The target is D-lyxose ketol-isomerase from Legionella.

Target sequence: MDDSSFREIIAKDEDFLIFKLNIDKDTNLPNHKPKGQTTIIPIRGKGYLTKNGDKIEIKPGTAIGLTPNDTHCLVTETSLEVLVVEIL

Starting nanobody, numbered sequentially along the chain: QVQLVESGGGLVQPGGSLRLSCAASGSISSLFVVGWYRQAPGEQRESVASMFIAGYTFYADSVKGRFTISRDNAKNTVALQMNSLKPEDTAVYYCHALRLGKRGLPVYWGQGTQVTVSS

Every structure and outcome here comes from computation, and none has been measured in an assay.

## Mutant 1: F58→P

F58→P, in the nanobody's CDR2, is predicted to impair binding. In the starting design, our first incumbent, F58 lies against a hydrophobic patch formed by target I10, I43 and L83. The mutant cannot be placed on the target with confidence. Proline probably reaches too little of that patch, and it may also distort the backbone. We keep F58.

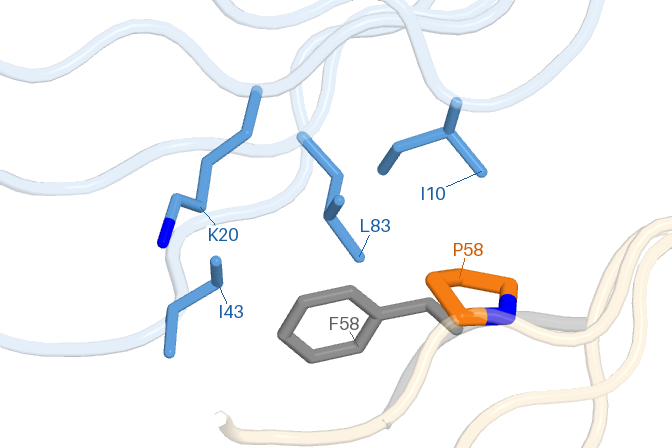
F58→P laid onto the incumbent's pose near I10, K20, I43 and L83, with the old side chain in gray, the new one in orange and target residues in blue. Each close-up shows one of several predicted models, with close polar atoms joined by dashes; the text goes by what most predictions agree on, which may be fewer bonds.

## Mutant 2: F52→Y

With F52→Y, also in CDR2, the nanobody is predicted to bind worse. F52 rests on target I18, L83 and V85, all aliphatic strand residues, and the mutant has no reliable pose. Since tyrosine adds only a hydroxyl, I suspect this spot offers a polar group neither room nor a partner. The substitution is dropped.

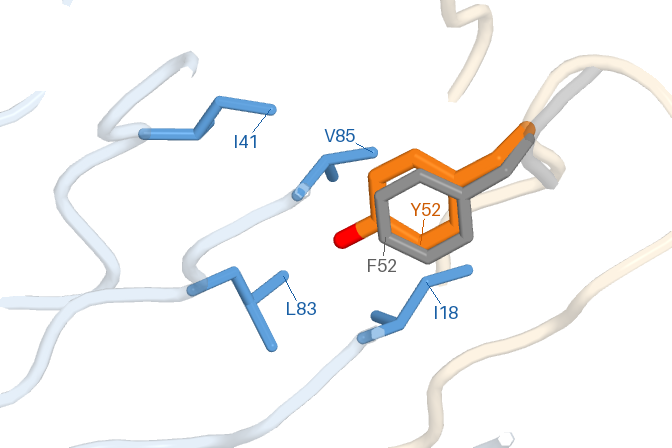
F52→Y superimposed on the incumbent's pose, with target I18, I41, L83 and V85.

## Mutant 3: T57→P

The CDR2 substitution T57→P is predicted to weaken binding. T57 only grazes target I10, so lost contact hardly explains why the mutant's placement becomes uncertain. More likely, proline, which lacks an amide hydrogen and restricts the backbone, disturbs the segment holding the nanobody's Y56 and F58 against the target. Threonine stays.

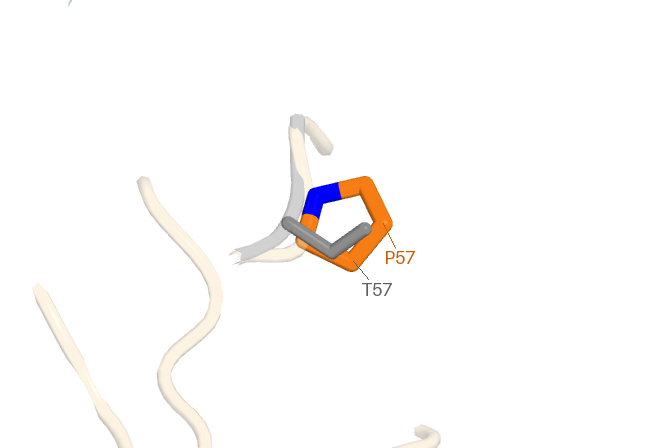
T57→P laid onto the incumbent's pose, with no target residue close enough to draw.

## Mutant 4: Y56→L

Worse binding is predicted for Y56→L. This CDR2 tyrosine lies across target A11, D13 and I18 and hydrogen-bonds to D13. With leucine, no dependable complex emerges. Leucine is hydrophobic but has neither the flat ring nor the hydroxyl, and this partly polar site may need both. The incumbent stands.

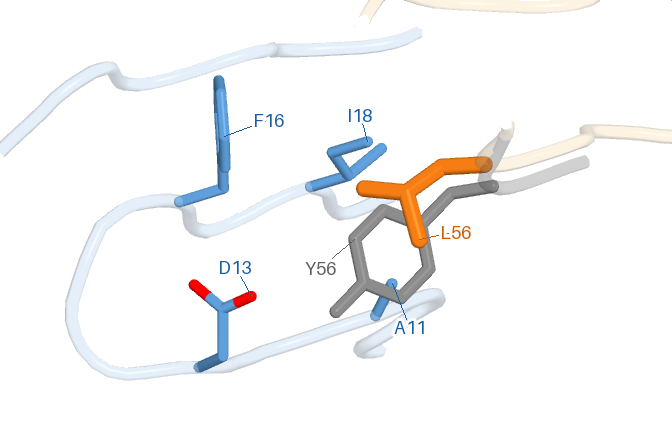
Y56→L in close-up, with target A11, D13, F16 and I18.

## Mutant 5: L98→I

L98→I, in CDR3, is predicted to improve binding. Isoleucine touches target I41 and A63 just as leucine does, and nearby the nanobody's L105 loses its contact with target G65. Those contacts do not account for the gain, though branching closer to the backbone may fit this hydrophobic spot better. The mutant becomes the incumbent.

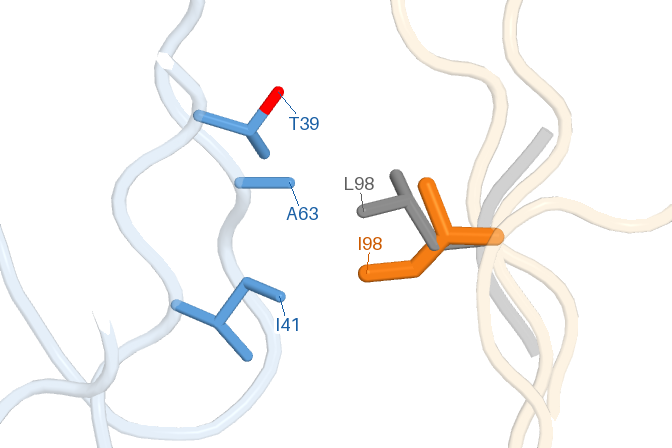
L98→I beside target T39, I41 and A63.

## Mutant 6: F32→Q

In CDR1, F32→Q leaves predicted binding about the same. Phenylalanine covers target T39, V85 and I87, whereas glutamine just brushes I87. The nanobody's L100 picks up T39 and V85, which may compensate.

Farther off, its Y56 trades contact with target I18 for F16 and loses the hydrogen bond to D13, and its D61 loses a salt bridge to target K20. The ring at 32 looks dispensable, but without a gain we retain F32.

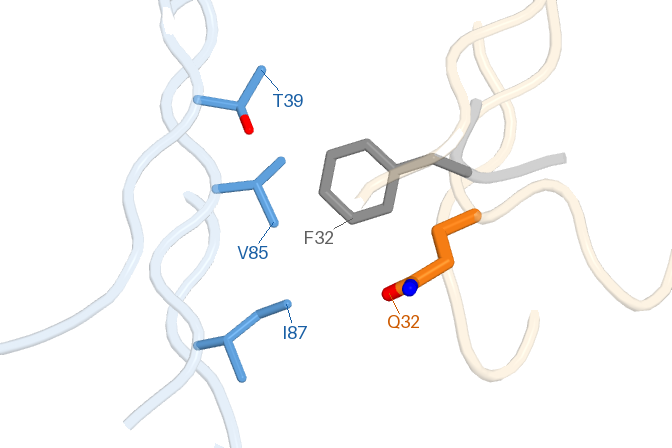
F32→Q next to target T39, V85 and I87.

## Mutant 7: A54→V

The A54→V mutant is predicted to bind worse than the incumbent. A54, in CDR2, makes only glancing contact with target F16, and with valine the binding mode is left unresolved. The contacts give no clear cause. One possibility is that a β-branched residue suits this loop's backbone poorly. Valine is not carried forward.

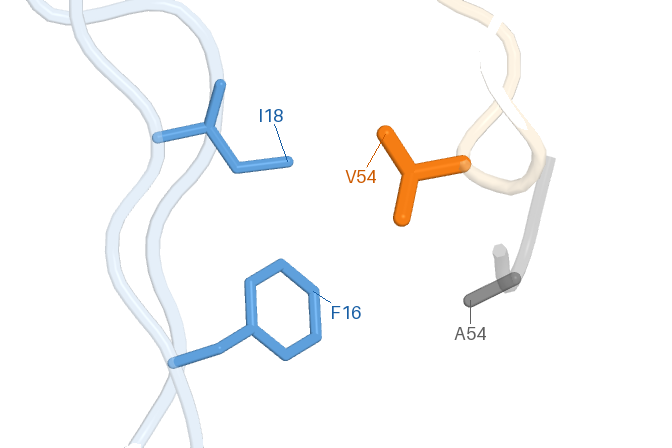
A54→V shown with target F16 and I18.

## Mutant 8: L105→F

Predicted binding is essentially unchanged by L105→F in CDR3. Leucine contacts target T39, A63 and I64, while the larger ring keeps T39 and reaches Q37 and G65 instead of the others. The nanobody's I98 also loses touch with target A63. Extra bulk seems merely to exchange one set of contacts for another, and the incumbent is unchanged.

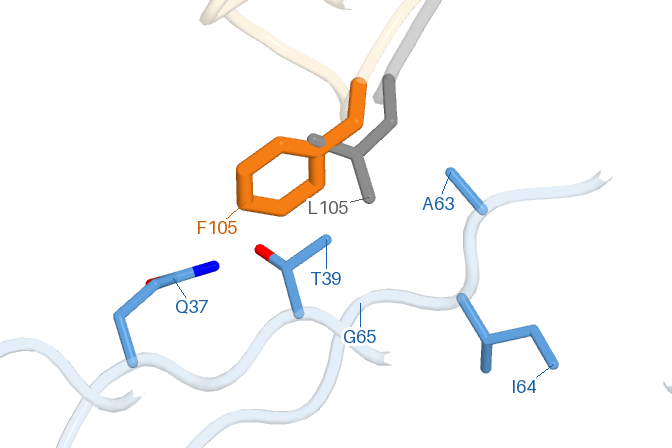
L105→F among target Q37, T39, A63, I64 and G65.

## Mutant 9: L100→I

L100→I, again in CDR3, is predicted to impair binding. L100 has only a marginal contact with target I87, yet the mutant fails to settle into a trustworthy pose. So little contact explains little, and I can only guess that β-branching alters the loop's conformation. The swap that is favored at 98 does not transfer to 100, so leucine remains.

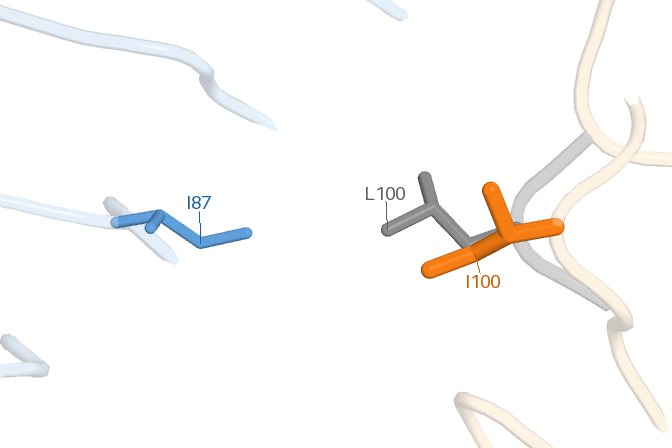
L100→I overlaid on the incumbent's pose, near target I87.

## Mutant 10: F58→Y

The nanobody is predicted to bind better with F58→Y. Tyrosine preserves the packing against target I10, I43 and L83, which fits the idea from the proline mutant that this patch wants a ring. No new hydrogen bond appears, and the salt bridge from nanobody D61 to target K20 is lost, so the contacts leave the gain unexplained. Perhaps the hydroxyl can stay solvated here in a way it cannot at 52. Y58 joins I98 in the incumbent.

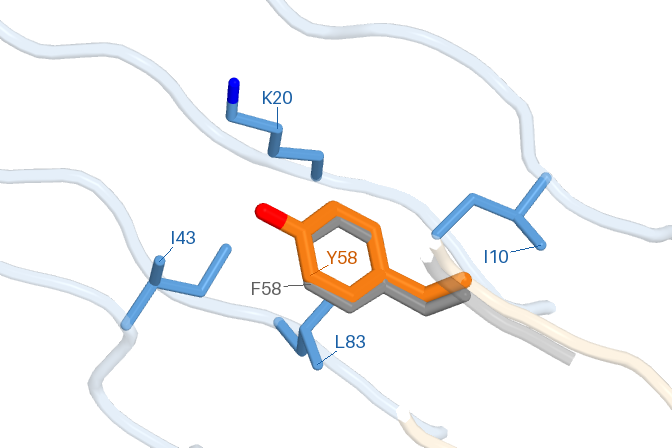
F58→Y with target I10, K20, I43 and L83.

## Mutant 11: Y56→N

For Y56→N, the prediction is much worse binding, and no convincing pose is found. Asparagine can donate hydrogen bonds, but it is probably too short to cover target A11 and I18 while engaging D13 as tyrosine does. Polarity alone appears no more adequate here than leucine's hydrophobicity. We keep Y56.

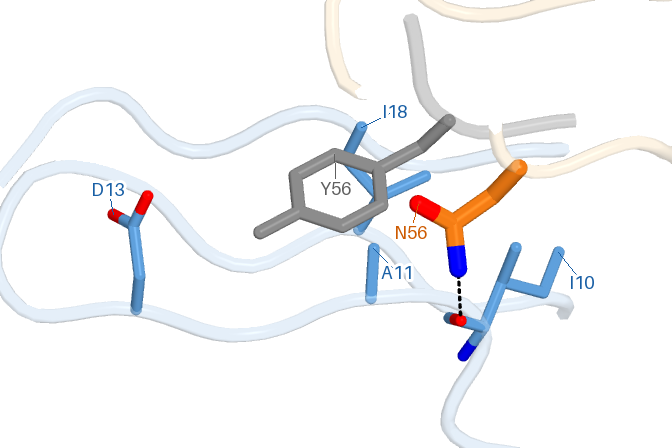
Y56→N near target I10, A11, D13 and I18.

## Mutant 12: F52→E

F52→E is predicted to impair binding severely. The ring that covers target I18, L83 and V85 is gone, and the mutant has no well-defined position on the target. Burying a carboxylate among those aliphatic side chains would be costly. Together with the tyrosine mutant, this suggests that position 52 needs a wholly nonpolar side chain. Phenylalanine stays.

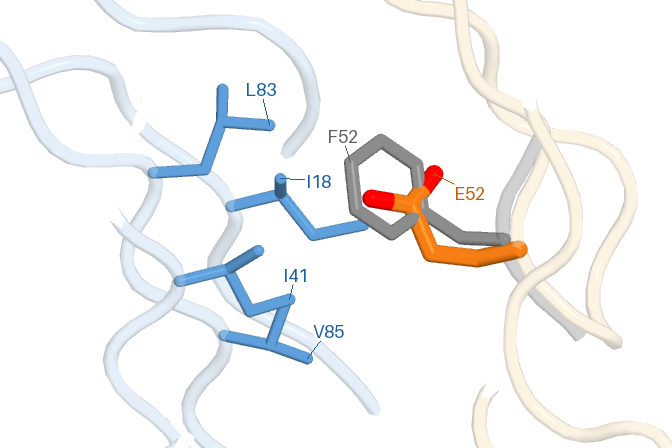
F52→E placed on the incumbent's pose, with target I18, I41, L83 and V85.

## Mutant 13: Y56→K

With Y56→K, the nanobody is predicted to bind far worse. Lysine might seem a natural partner for target D13, but in the model it touches only A11. It forms no salt bridge and gives up tyrosine's hydrogen bond to D13, along with the packing on D13 and I18. Leucine, asparagine and lysine all lack the broad, rigid ring, which may be what matters most here. The substitution is set aside.

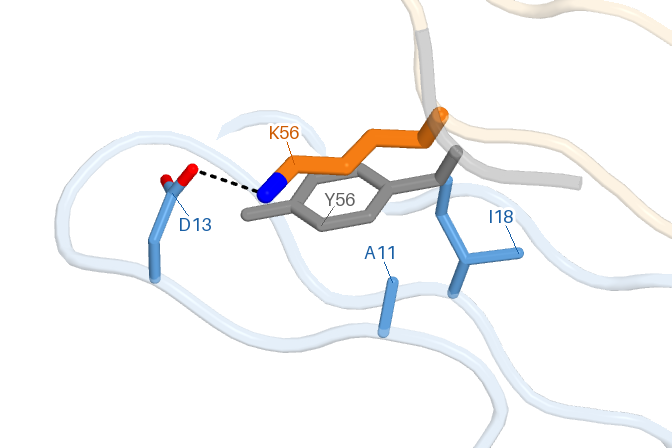
Y56→K alongside target A11, D13 and I18.

## Mutant 14: L105→P

L105→P is predicted to improve binding. Proline keeps leucine's contacts with target A63 and I64, releases T39 and adds G65. Elsewhere, the nanobody's framework Y37 now meets target G61, its L100 settles against I87, and the backbone of its R103 hydrogen-bonds to target K51.

Since the bulkier phenylalanine brings no gain, I read this as an effect of loop shape, with proline holding CDR3 in a conformation that suits the surface. P105 enters the incumbent.

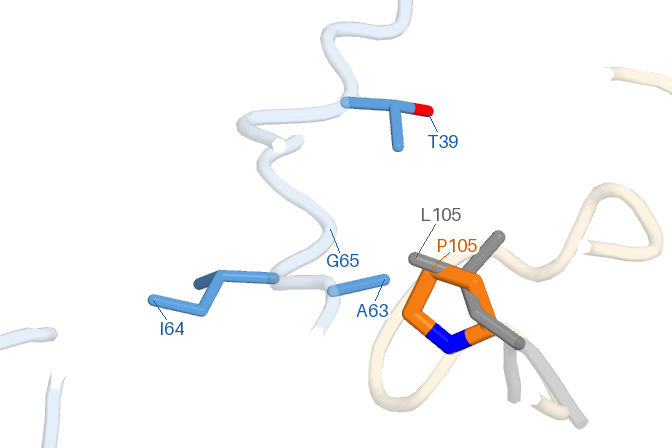
L105→P against target T39, A63, I64 and G65.

## Mutant 15: V107→E

A large loss of binding is predicted for V107→E in CDR3. Valine rests on target A63, and glutamate keeps that contact and even adds a hydrogen bond to the A63 backbone. However, nanobody Y37 loses its packing on target G61, as does Y56 on D13. The new bond probably cannot repay the cost of stripping water from a charge at this largely nonpolar spot. Valine is retained.

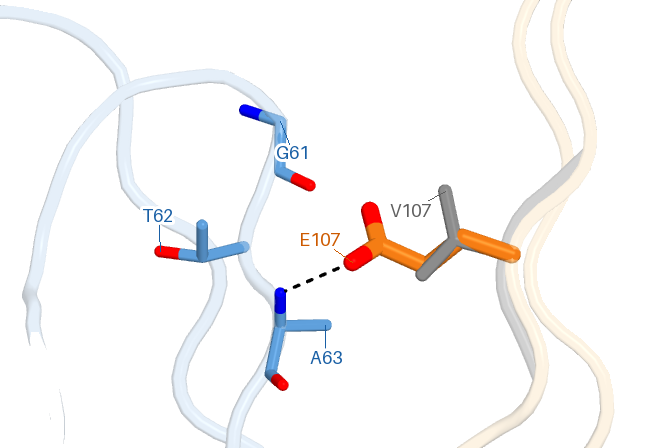
V107→E with target G61, T62 and A63.

## Mutant 16: A54→K

The A54→K mutant is predicted to bind better. In the current incumbent, A54 packs against target F16. Lysine keeps that contact, extends along D13 and forms salt bridges with D13 and D15, while nanobody F32 loses contact with target I87.

Charge complementarity at this acidic edge is the likely benefit. Lysine is larger than valine but unbranched, so the trouble with valine is unlikely to be size alone. K54 is carried forward.

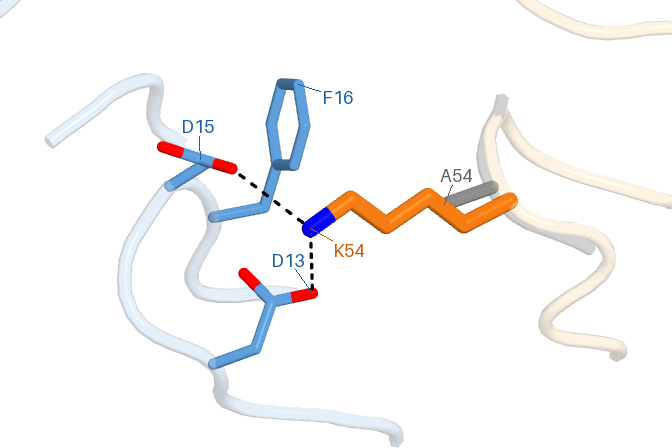
A54→K beside target D13, D15 and F16.

## Mutant 17: R103→G

R103→G, in CDR3, makes no appreciable difference to predicted binding. R103 hydrogen-bonds to target K51 through its backbone, and glycine makes the same bond. The arginine side chain therefore seems to contribute little. With nothing gained, the incumbent keeps R103.

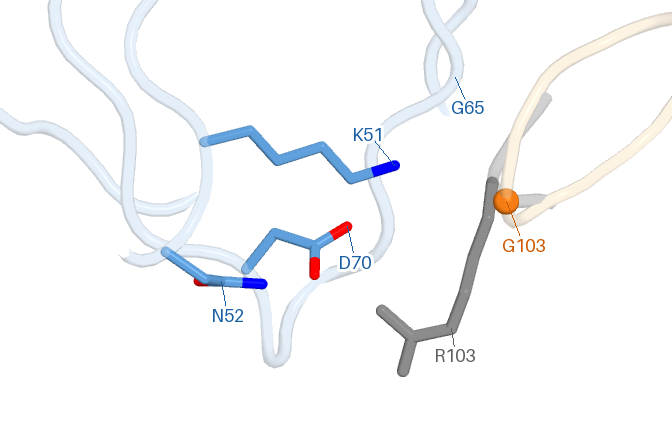
R103→G near target K51, N52, G65 and D70.

## The resulting design and its target

The best design overall carries A54→K, F58→Y, L98→I and L105→P. It is predicted to bind far better than the starting nanobody, and its interface is modelled with confidence.

Final sequence: QVQLVESGGGLVQPGGSLRLSCAASGSISSLFVVGWYRQAPGEQRESVASMFIKGYTYYADSVKGRFTISRDNAKNTVALQMNSLKPEDTAVYYCHAIRLGKRGPPVYWGQGTQVTVSS

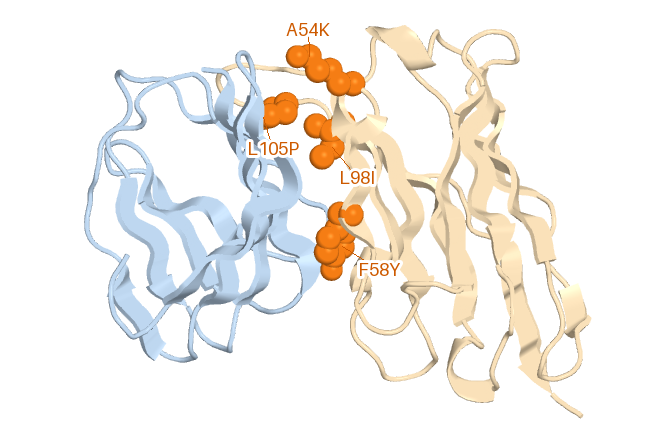
The whole final complex, with the target in pale blue, the nanobody in pale orange and the side chains that differ from the start as orange spheres.

The predictions favor a binder that covers the target's hydrophobic strands with CDR2 aromatics. Position 52 does best with phenylalanine over target I18, L83 and V85. Position 56 favors tyrosine across A11, D13 and I18, and 58 favors tyrosine on I10, I43 and L83. At the acidic edge, lysine at 54 pairs with target D13 and D15.

In CDR3, the predictions favor compact nonpolar side chains: isoleucine at 98 on target I41 and A63, proline at 105 along A63 to G65, and valine at 107 on A63. The side chains at 32 and 103 appear more forgiving. Framework Y37, Q44, S47 and W109 also contact the target, around I43, G45, P60 and G61, but are untested.

The substitutions to avoid, on these predictions, are polar groups at 52, loss of the ring at 56, proline at 57 or 58, valine at 54, isoleucine at 100 and a negative charge at 107.